Designing a minibinder against TsaE

The target is the tRNA threonylcarbamoyladenosine biosynthesis protein TsaE from Lactobacillales.

Target sequence: MEFQVSNAEQTQALAQKLATYLKPQDLILLDGDLGAGKTTFTKGLAKGLGIKKNVKSPTFTLIREYHEGRLPLYHMDVYRLEDTGGADLGLEEYFDGEGVSVVEWSQFVADELPAQYLVVKLLKDETDDDKRTLVFEPHGAHYEQLIANL

Starting binder sequence: SLREIFRVKRNYARRLEIAYSTLEELLAELRAAGASEEEIQEAIDDFEEQKEELKAAYLVKLRAAEERYRAEQ

Predicted starting complex, target first:
Amino acid sequence: MEFQVSNAEQTQALAQKLATYLKPQDLILLDGDLGAGKTTFTKGLAKGLGIKKNVKSPTFTLIREYHEGRLPLYHMDVYRLEDTGGADLGLEEYFDGEGVSVVEWSQFVADELPAQYLVVKLLKDETDDDKRTLVFEPHGAHYEQLIANL
Amino acid sequence: SLREIFRVKRNYARRLEIAYSTLEELLAELRAAGASEEEIQEAIDDFEEQKEELKAAYLVKLRAAEERYRAEQ
């Protein structure tokens, strides 16, 4: 399932719509190059969950938690784990917990992931720096049903 | 259970270890790129903020794990 967006506001609006369907233990993997809009998408999810705090990358501690919305949001950025992997970090406690997990650079913790999840690919346009293609790739029946609402 | 308490502590120690290693790497990258003293201090301040958030979350989890262990006794 693909969506064309022309700017960051449209990226956030699509994420905000998705957030209205999210349930506890939902897992979203963000795939995209630096500057593709992963944090912009996460801000849209947070807004859709009713989180008013500014969402920032968890550069050092890998996971930031936001508890003020409809569901807890666990924002994970594992870019720095390329050489070390995700073992002994307690990631499963978040995936099996009460909130929604959003993971940037998830390939570096692939061994720690549950079997089912939603992948959102953010693809830059070669001719327009503001345009993106968002590709929603469900892994599992739950996520197929989730994105059918979009 | 005692296993849960040990796991919570191990996960915290591991995340803290990675946080310090990441700061070291980032500061080295910033200095190599000619970053200003202000930019370097901003990175350190952000690190301290995230470290305090990690500690606060850890203490909540540790307290909960300890309460569950006591209830099992």

All structures and effects on binding described here are computed predictions, not laboratory measurements.

What does L26I+D46E do to the starting binder? It is predicted to improve binding. On binder helix 1, I26 keeps leucine's contact with target F60 and also meets target R80. On helix 2, E46 stays against F60 and adds salt bridges to target K56 and R64, probably because glutamate reaches farther than aspartate. Either change could be responsible, and both enter the working design.

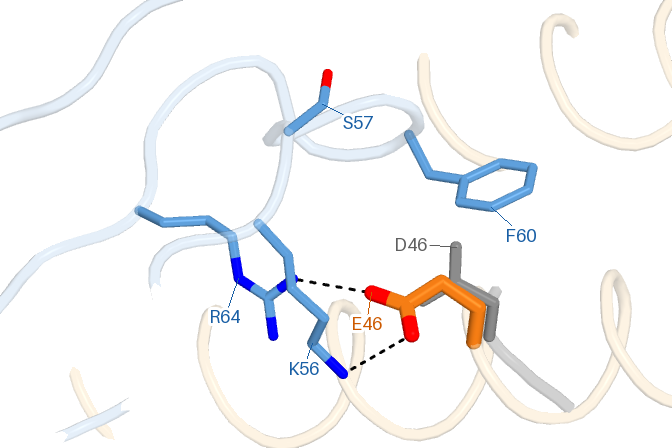
D46E is shown with the old side chain in gray, the new one in orange and target K56, S57, F60 and R64 in blue. Here and below, any dashes link polar atoms that lie close in one sampled model; the text goes by what most predictions agree on, which may be fewer bonds.

How does A19L+I26S, on helix 1, compare with that working design? It comes out far behind in the prediction. L19 adds target T61 to its F60 contact, but the small, polar S26 only grazes target F60 and R80, and binder E46 loses its bridge to target K56. Poorer cover of F60 or crowding by leucine may be the cause.

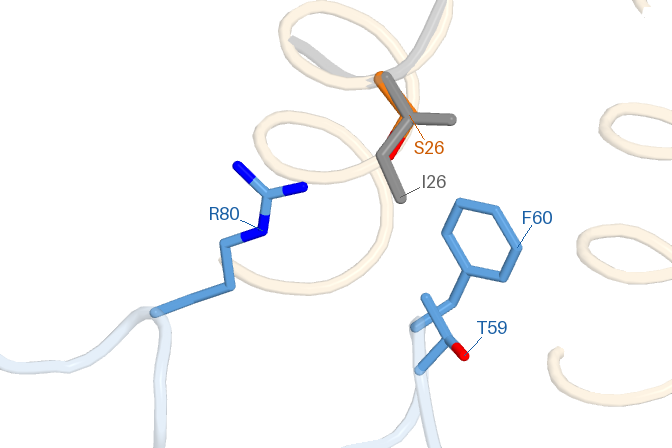
I26S is shown with target T59, F60 and R80.

What happens with T22D+Q50I, one change on each helix? The candidate ranks far worse. Binder Q50 hydrogen-bonds to the target loop backbone at S57, T59, F60 and T61, whereas isoleucine merely rests against target F60 and L62. D22 gains hydrogen bonds to target T61, but binder R15 loses its own to the backbone of target T61 and I63, apparently a poor trade.

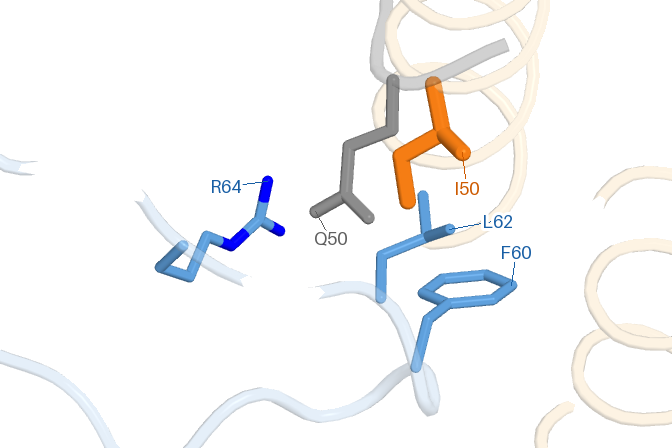
Q50I appears with target F60, L62 and R64, the old binder laid onto the new pose.

How does L23W+E29R fare on helix 1? It is expected to reduce affinity. Tryptophan touches target F60 as leucine does, finding no new partner for its bulk. E29R removes a salt bridge to target R80 and puts a like charge nearby, which may be unfavorable. Binder I26 also loses touch with R80.

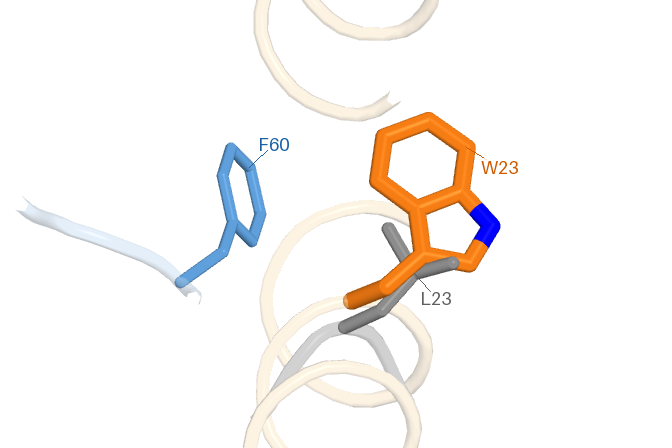
L23W is shown beside target F60.

What follows from placing methionines on helix 2 with F47M+Q50M? The candidate is expected to be a much weaker binder. M47 still meets target F60, though without an aromatic ring. M50 lies against target P58 and F60 but makes none of glutamine's backbone hydrogen bonds, suggesting that similar length is not enough without a polar tip.

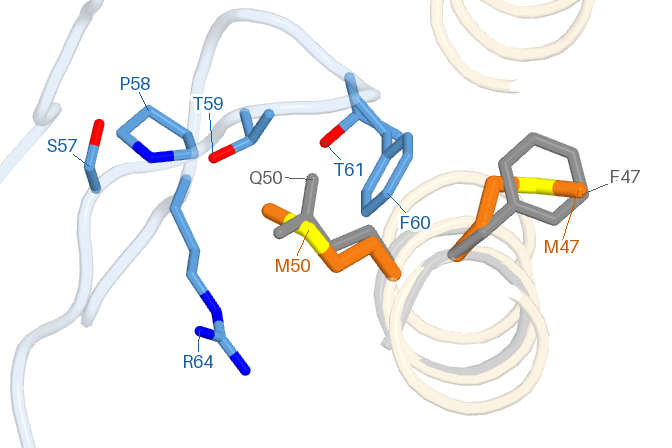
Q50M and F47M are shown with target S57 through T61 and R64.

What if the ring moves along helix 2, as in F47I+Q50F? This is predicted to impair binding greatly. I47 retains contact with target F60, while F50 touches only target T61 and cannot hydrogen-bond to the loop. Binder R15 also loses its bonds to the target backbone, so the disturbance seems to extend to both helices.

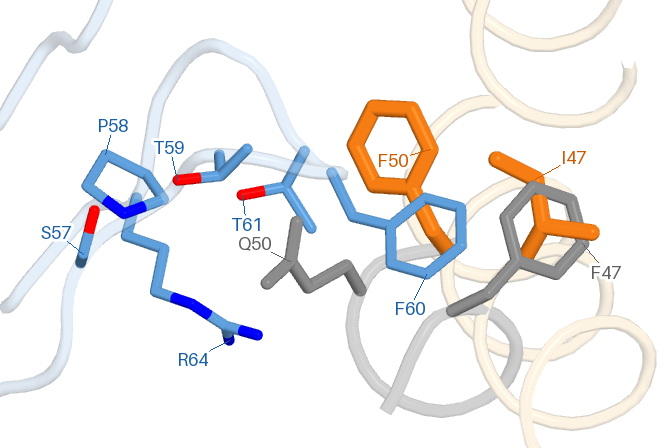
Q50F and F47I appear with target S57 through T61 and R64.

Where does E25D+Q50S, which shortens a side chain on each helix, leave the design? It ranks far worse. D25 hardly reaches target R80, where E25 forms a salt bridge. S50 touches target F60 but loses the loop hydrogen bonds. Both replacements remain polar, so insufficient reach is a plausible explanation.

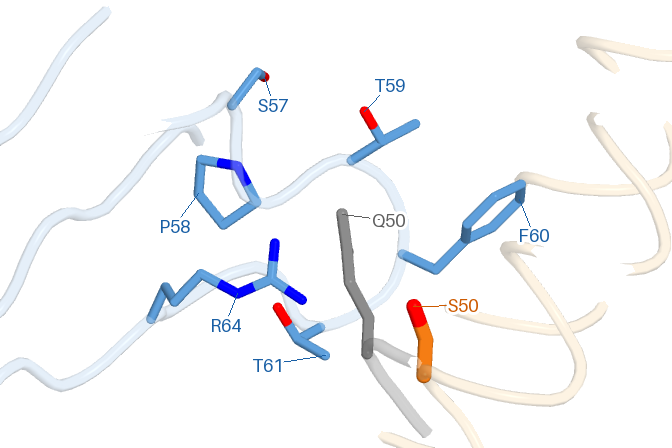
Q50S is shown with target S57 through T61 and R64.

What is the effect of N11R+F47V? It is expected to reduce affinity sharply. On helix 1, R11 gives up asparagine's contact with target D88 but gains salt bridges to target E92 and E93. V47 still touches target F60, with much less surface than phenylalanine offers. Losing the ring may outweigh the new bridges, although neither change is tested alone.

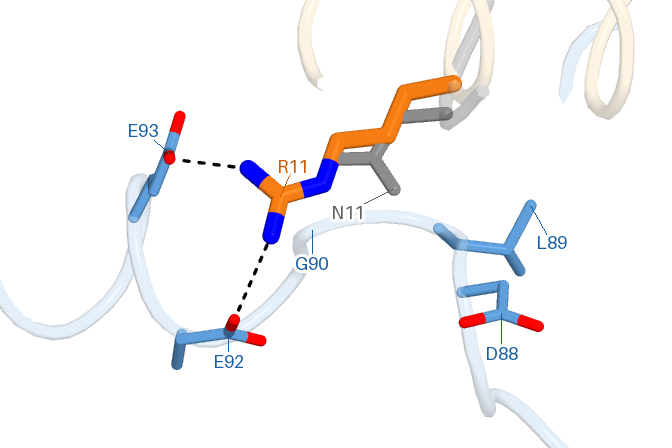
N11R is drawn among target D88, L89, G90, E92 and E93.

How do the charge reversals R15E+E46R turn out? They come out far behind, and the prediction cannot place the binder reliably. In the working design, R15 hydrogen-bonds to target T61, I63 and Y94, while E46 pairs with target K56 and R64. Arginine at 46 could repel those basic residues, but there are no trustworthy new contacts to confirm it.

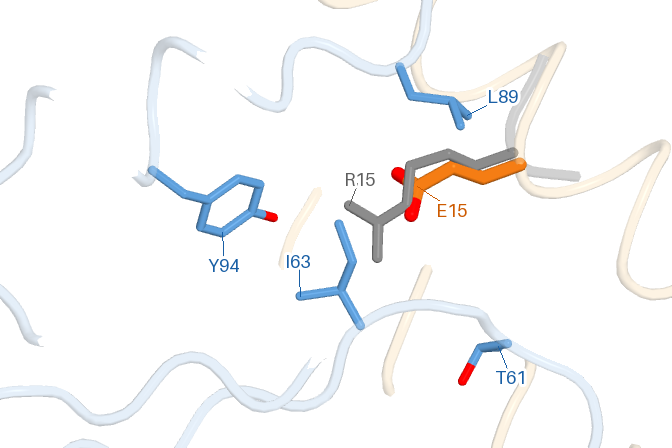
R15E is shown with target T61, I63, L89 and Y94.

Does T22I+K51E alter predicted binding? It ranks about the same and is not kept. On helix 1, isoleucine meets target F60 and R80 just as threonine does, suggesting that the hydroxyl is dispensable. On helix 2, position 51 only brushes target T61 with either charge.

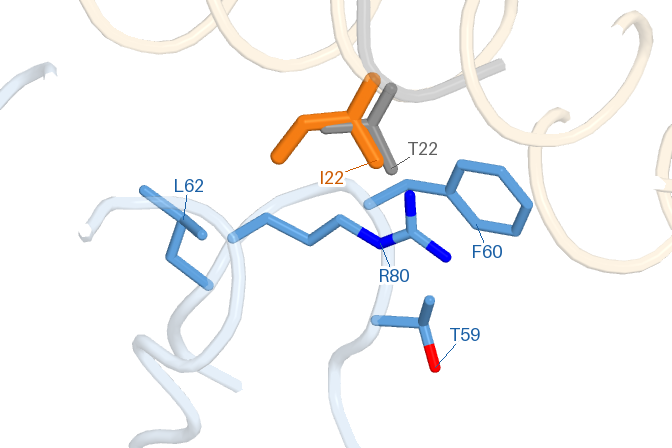
T22I appears with target T59, F60, L62 and R80.

What comes of Q50V+A57T on helix 2? A much weaker binder is expected. Valine touches target F60 and T61 but has no side-chain atoms that can hydrogen-bond to their backbone. Binder T57 finds no lasting partner, where alanine has a marginal contact with target E65, and binder R15 lets go of target I63.

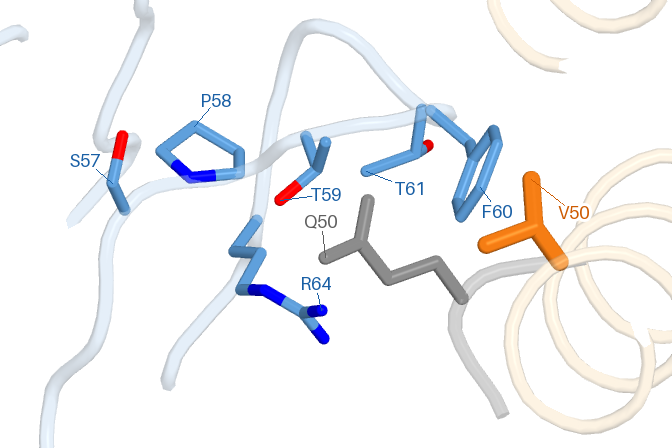
Q50V is shown with target S57 through T61 and R64.

How does the helix 1 pair N11H+E24D compare? It comes out roughly level in the prediction and is not adopted. H11 keeps asparagine's contacts with target D88 and L89 and adds G90, while binder position 24 has no steady partner before or after. A new salt bridge from binder R7 to target E93 brings no evident advantage.

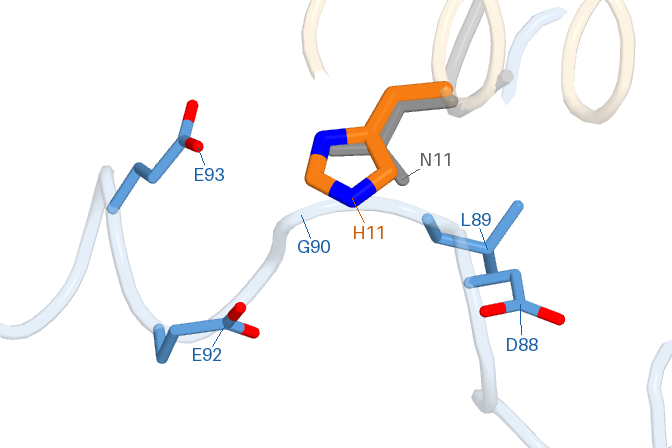
N11H is drawn with target D88, L89, G90, E92 and E93.

What about the same histidine with a helix 2 change, N11H+L54Y? Predicted binding is essentially unchanged, so the working design stands. H11 again adds contact with target G90. Y54 leans on target T61 as leucine does, so the site appears to accept a larger side chain without rewarding it.

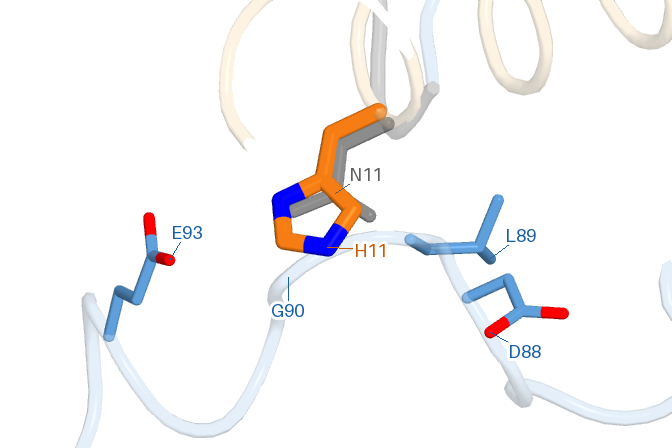
N11H appears with target D88, L89, G90 and E93.

What happens when R15F+Q50I puts a hydrophobic residue on each helix? The candidate ranks far worse. F15 settles against target L62, I63 and L89, and I50 against target F60 and T61, but the hydrogen bonds from both positions disappear. Nonpolar contact seems a poor substitute beside the target's polar backbone groups.

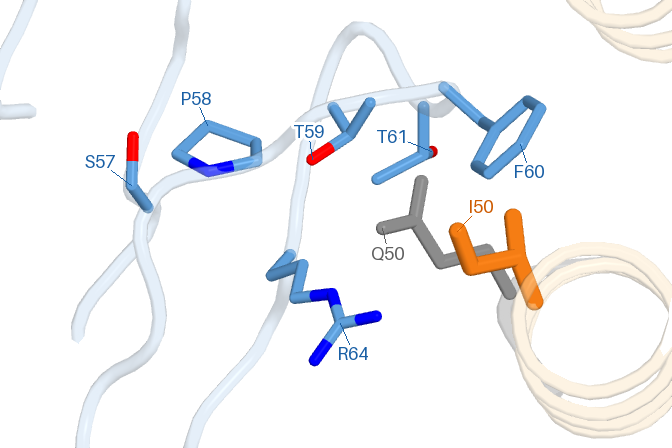
Q50I is shown with target S57 through T61 and R64.

How does R15L+Q50N do at those positions? It is predicted to impair binding severely. L15 touches target L62 and L89 without arginine's hydrogen bonds. N50 keeps an amide but no longer bonds to the loop, perhaps because it is a carbon shorter. Binder E46 also loses its bridges to target K56 and R64.

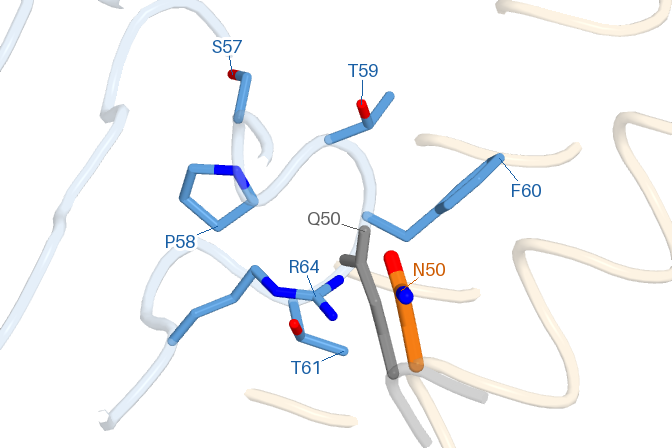
Q50N appears with target S57 through T61 and R64.

What results from E46I+F47V, at neighboring sites on helix 2? The pair comes out far behind in the prediction. Both residues still touch target F60, but I46 cannot form salt bridges with target K56 and R64. Binder Q50, though unchanged, loses its backbone bonds to target T59 and T61, hinting that its neighbors help position it.

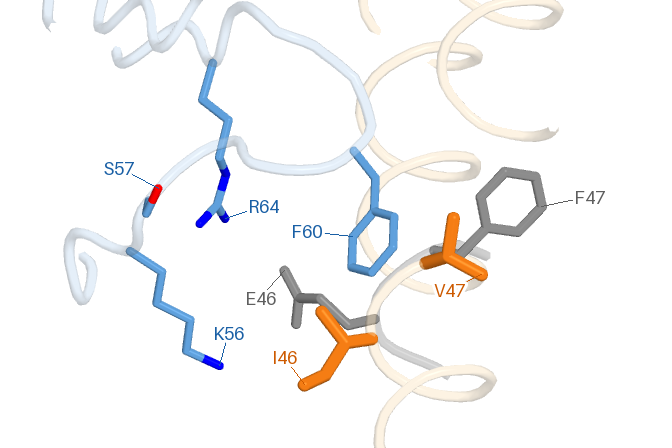
E46I and F47V are shown with target K56, S57, F60 and R64.

What does Q50E+A57S do on helix 2? It is expected to enhance affinity, and both changes join the working design. Glutamate matches glutamine's length and can accept hydrogen bonds, which probably explains why E50 keeps the backbone bonds to target T59, F60 and T61. It loses the bond to target S57 but gains one to the T61 side chain. The binder's new S57 hydrogen-bonds to target E65, so the credit cannot go to either change alone.

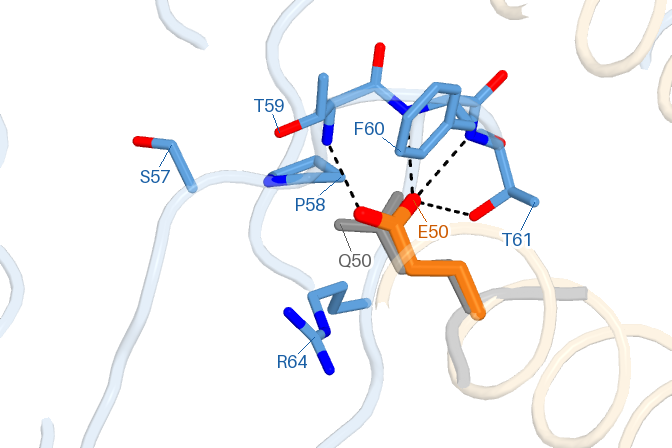
Q50E is shown with target S57 through T61 and R64.

How does N11K+E49A compare with this updated working design? It ranks worse and is set aside. On helix 1, K11 adds a salt bridge to target E93, but binder R10 and R14 lose hold of target D88. On helix 2, alanine removes the bridge from E49 to target R64. These losses may outweigh the gain.

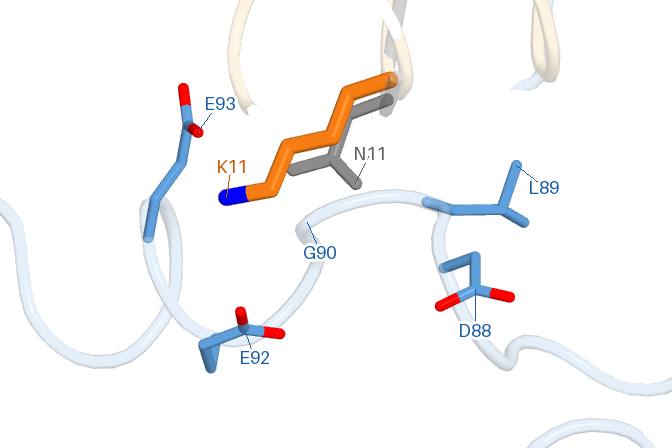
N11K is drawn with target D88, L89, G90, E92 and E93.

The best design overall carries L26I+D46E+Q50E+A57S. It ranks far better than the start, and its interface is predicted with confidence.

Final sequence: SLREIFRVKRNYARRLEIAYSTLEEILAELRAAGASEEEIQEAIDEFEEEKEELKASYLVKLRAAEERYRAEQ

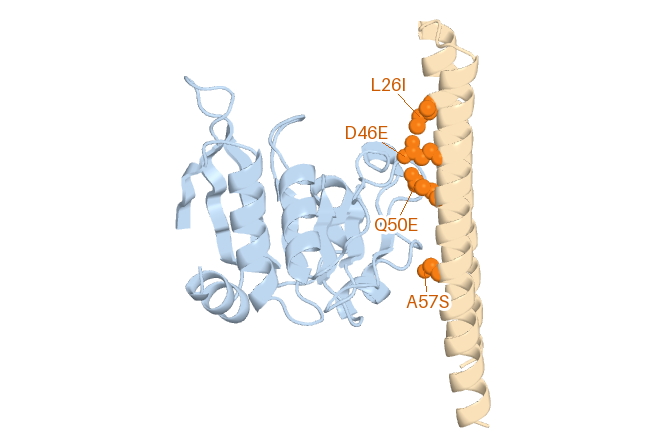
The final complex shows the target in pale blue and the binder in pale orange, with side chains that differ from the start as orange spheres.

The predictions favor a binder that surrounds target F60 and hydrogen-bonds to the nearby backbone. Binder position 50 calls for the length and polar tip of glutamate or glutamine, and position 15 for arginine, which bonds to target T61, I63 and Y94. Binder A19, T22, L23, I26 and F47 supply a largely nonpolar surface for F60, apparently best with the ring at 47 intact. Around it, binder glutamates at 25, 46, 49 and 53 meet target R80, K56 and R64, while binder R10 pairs with target D88 and serine at 57 bonds to target E65.

Because the changes come in pairs, these single-position preferences are inferences. The predictions argue against short or nonpolar residues at binder position 50, replacing R15 or F47, and removing the acids that face the target's basic residues. They show no net benefit from added contacts around target G90 and E93.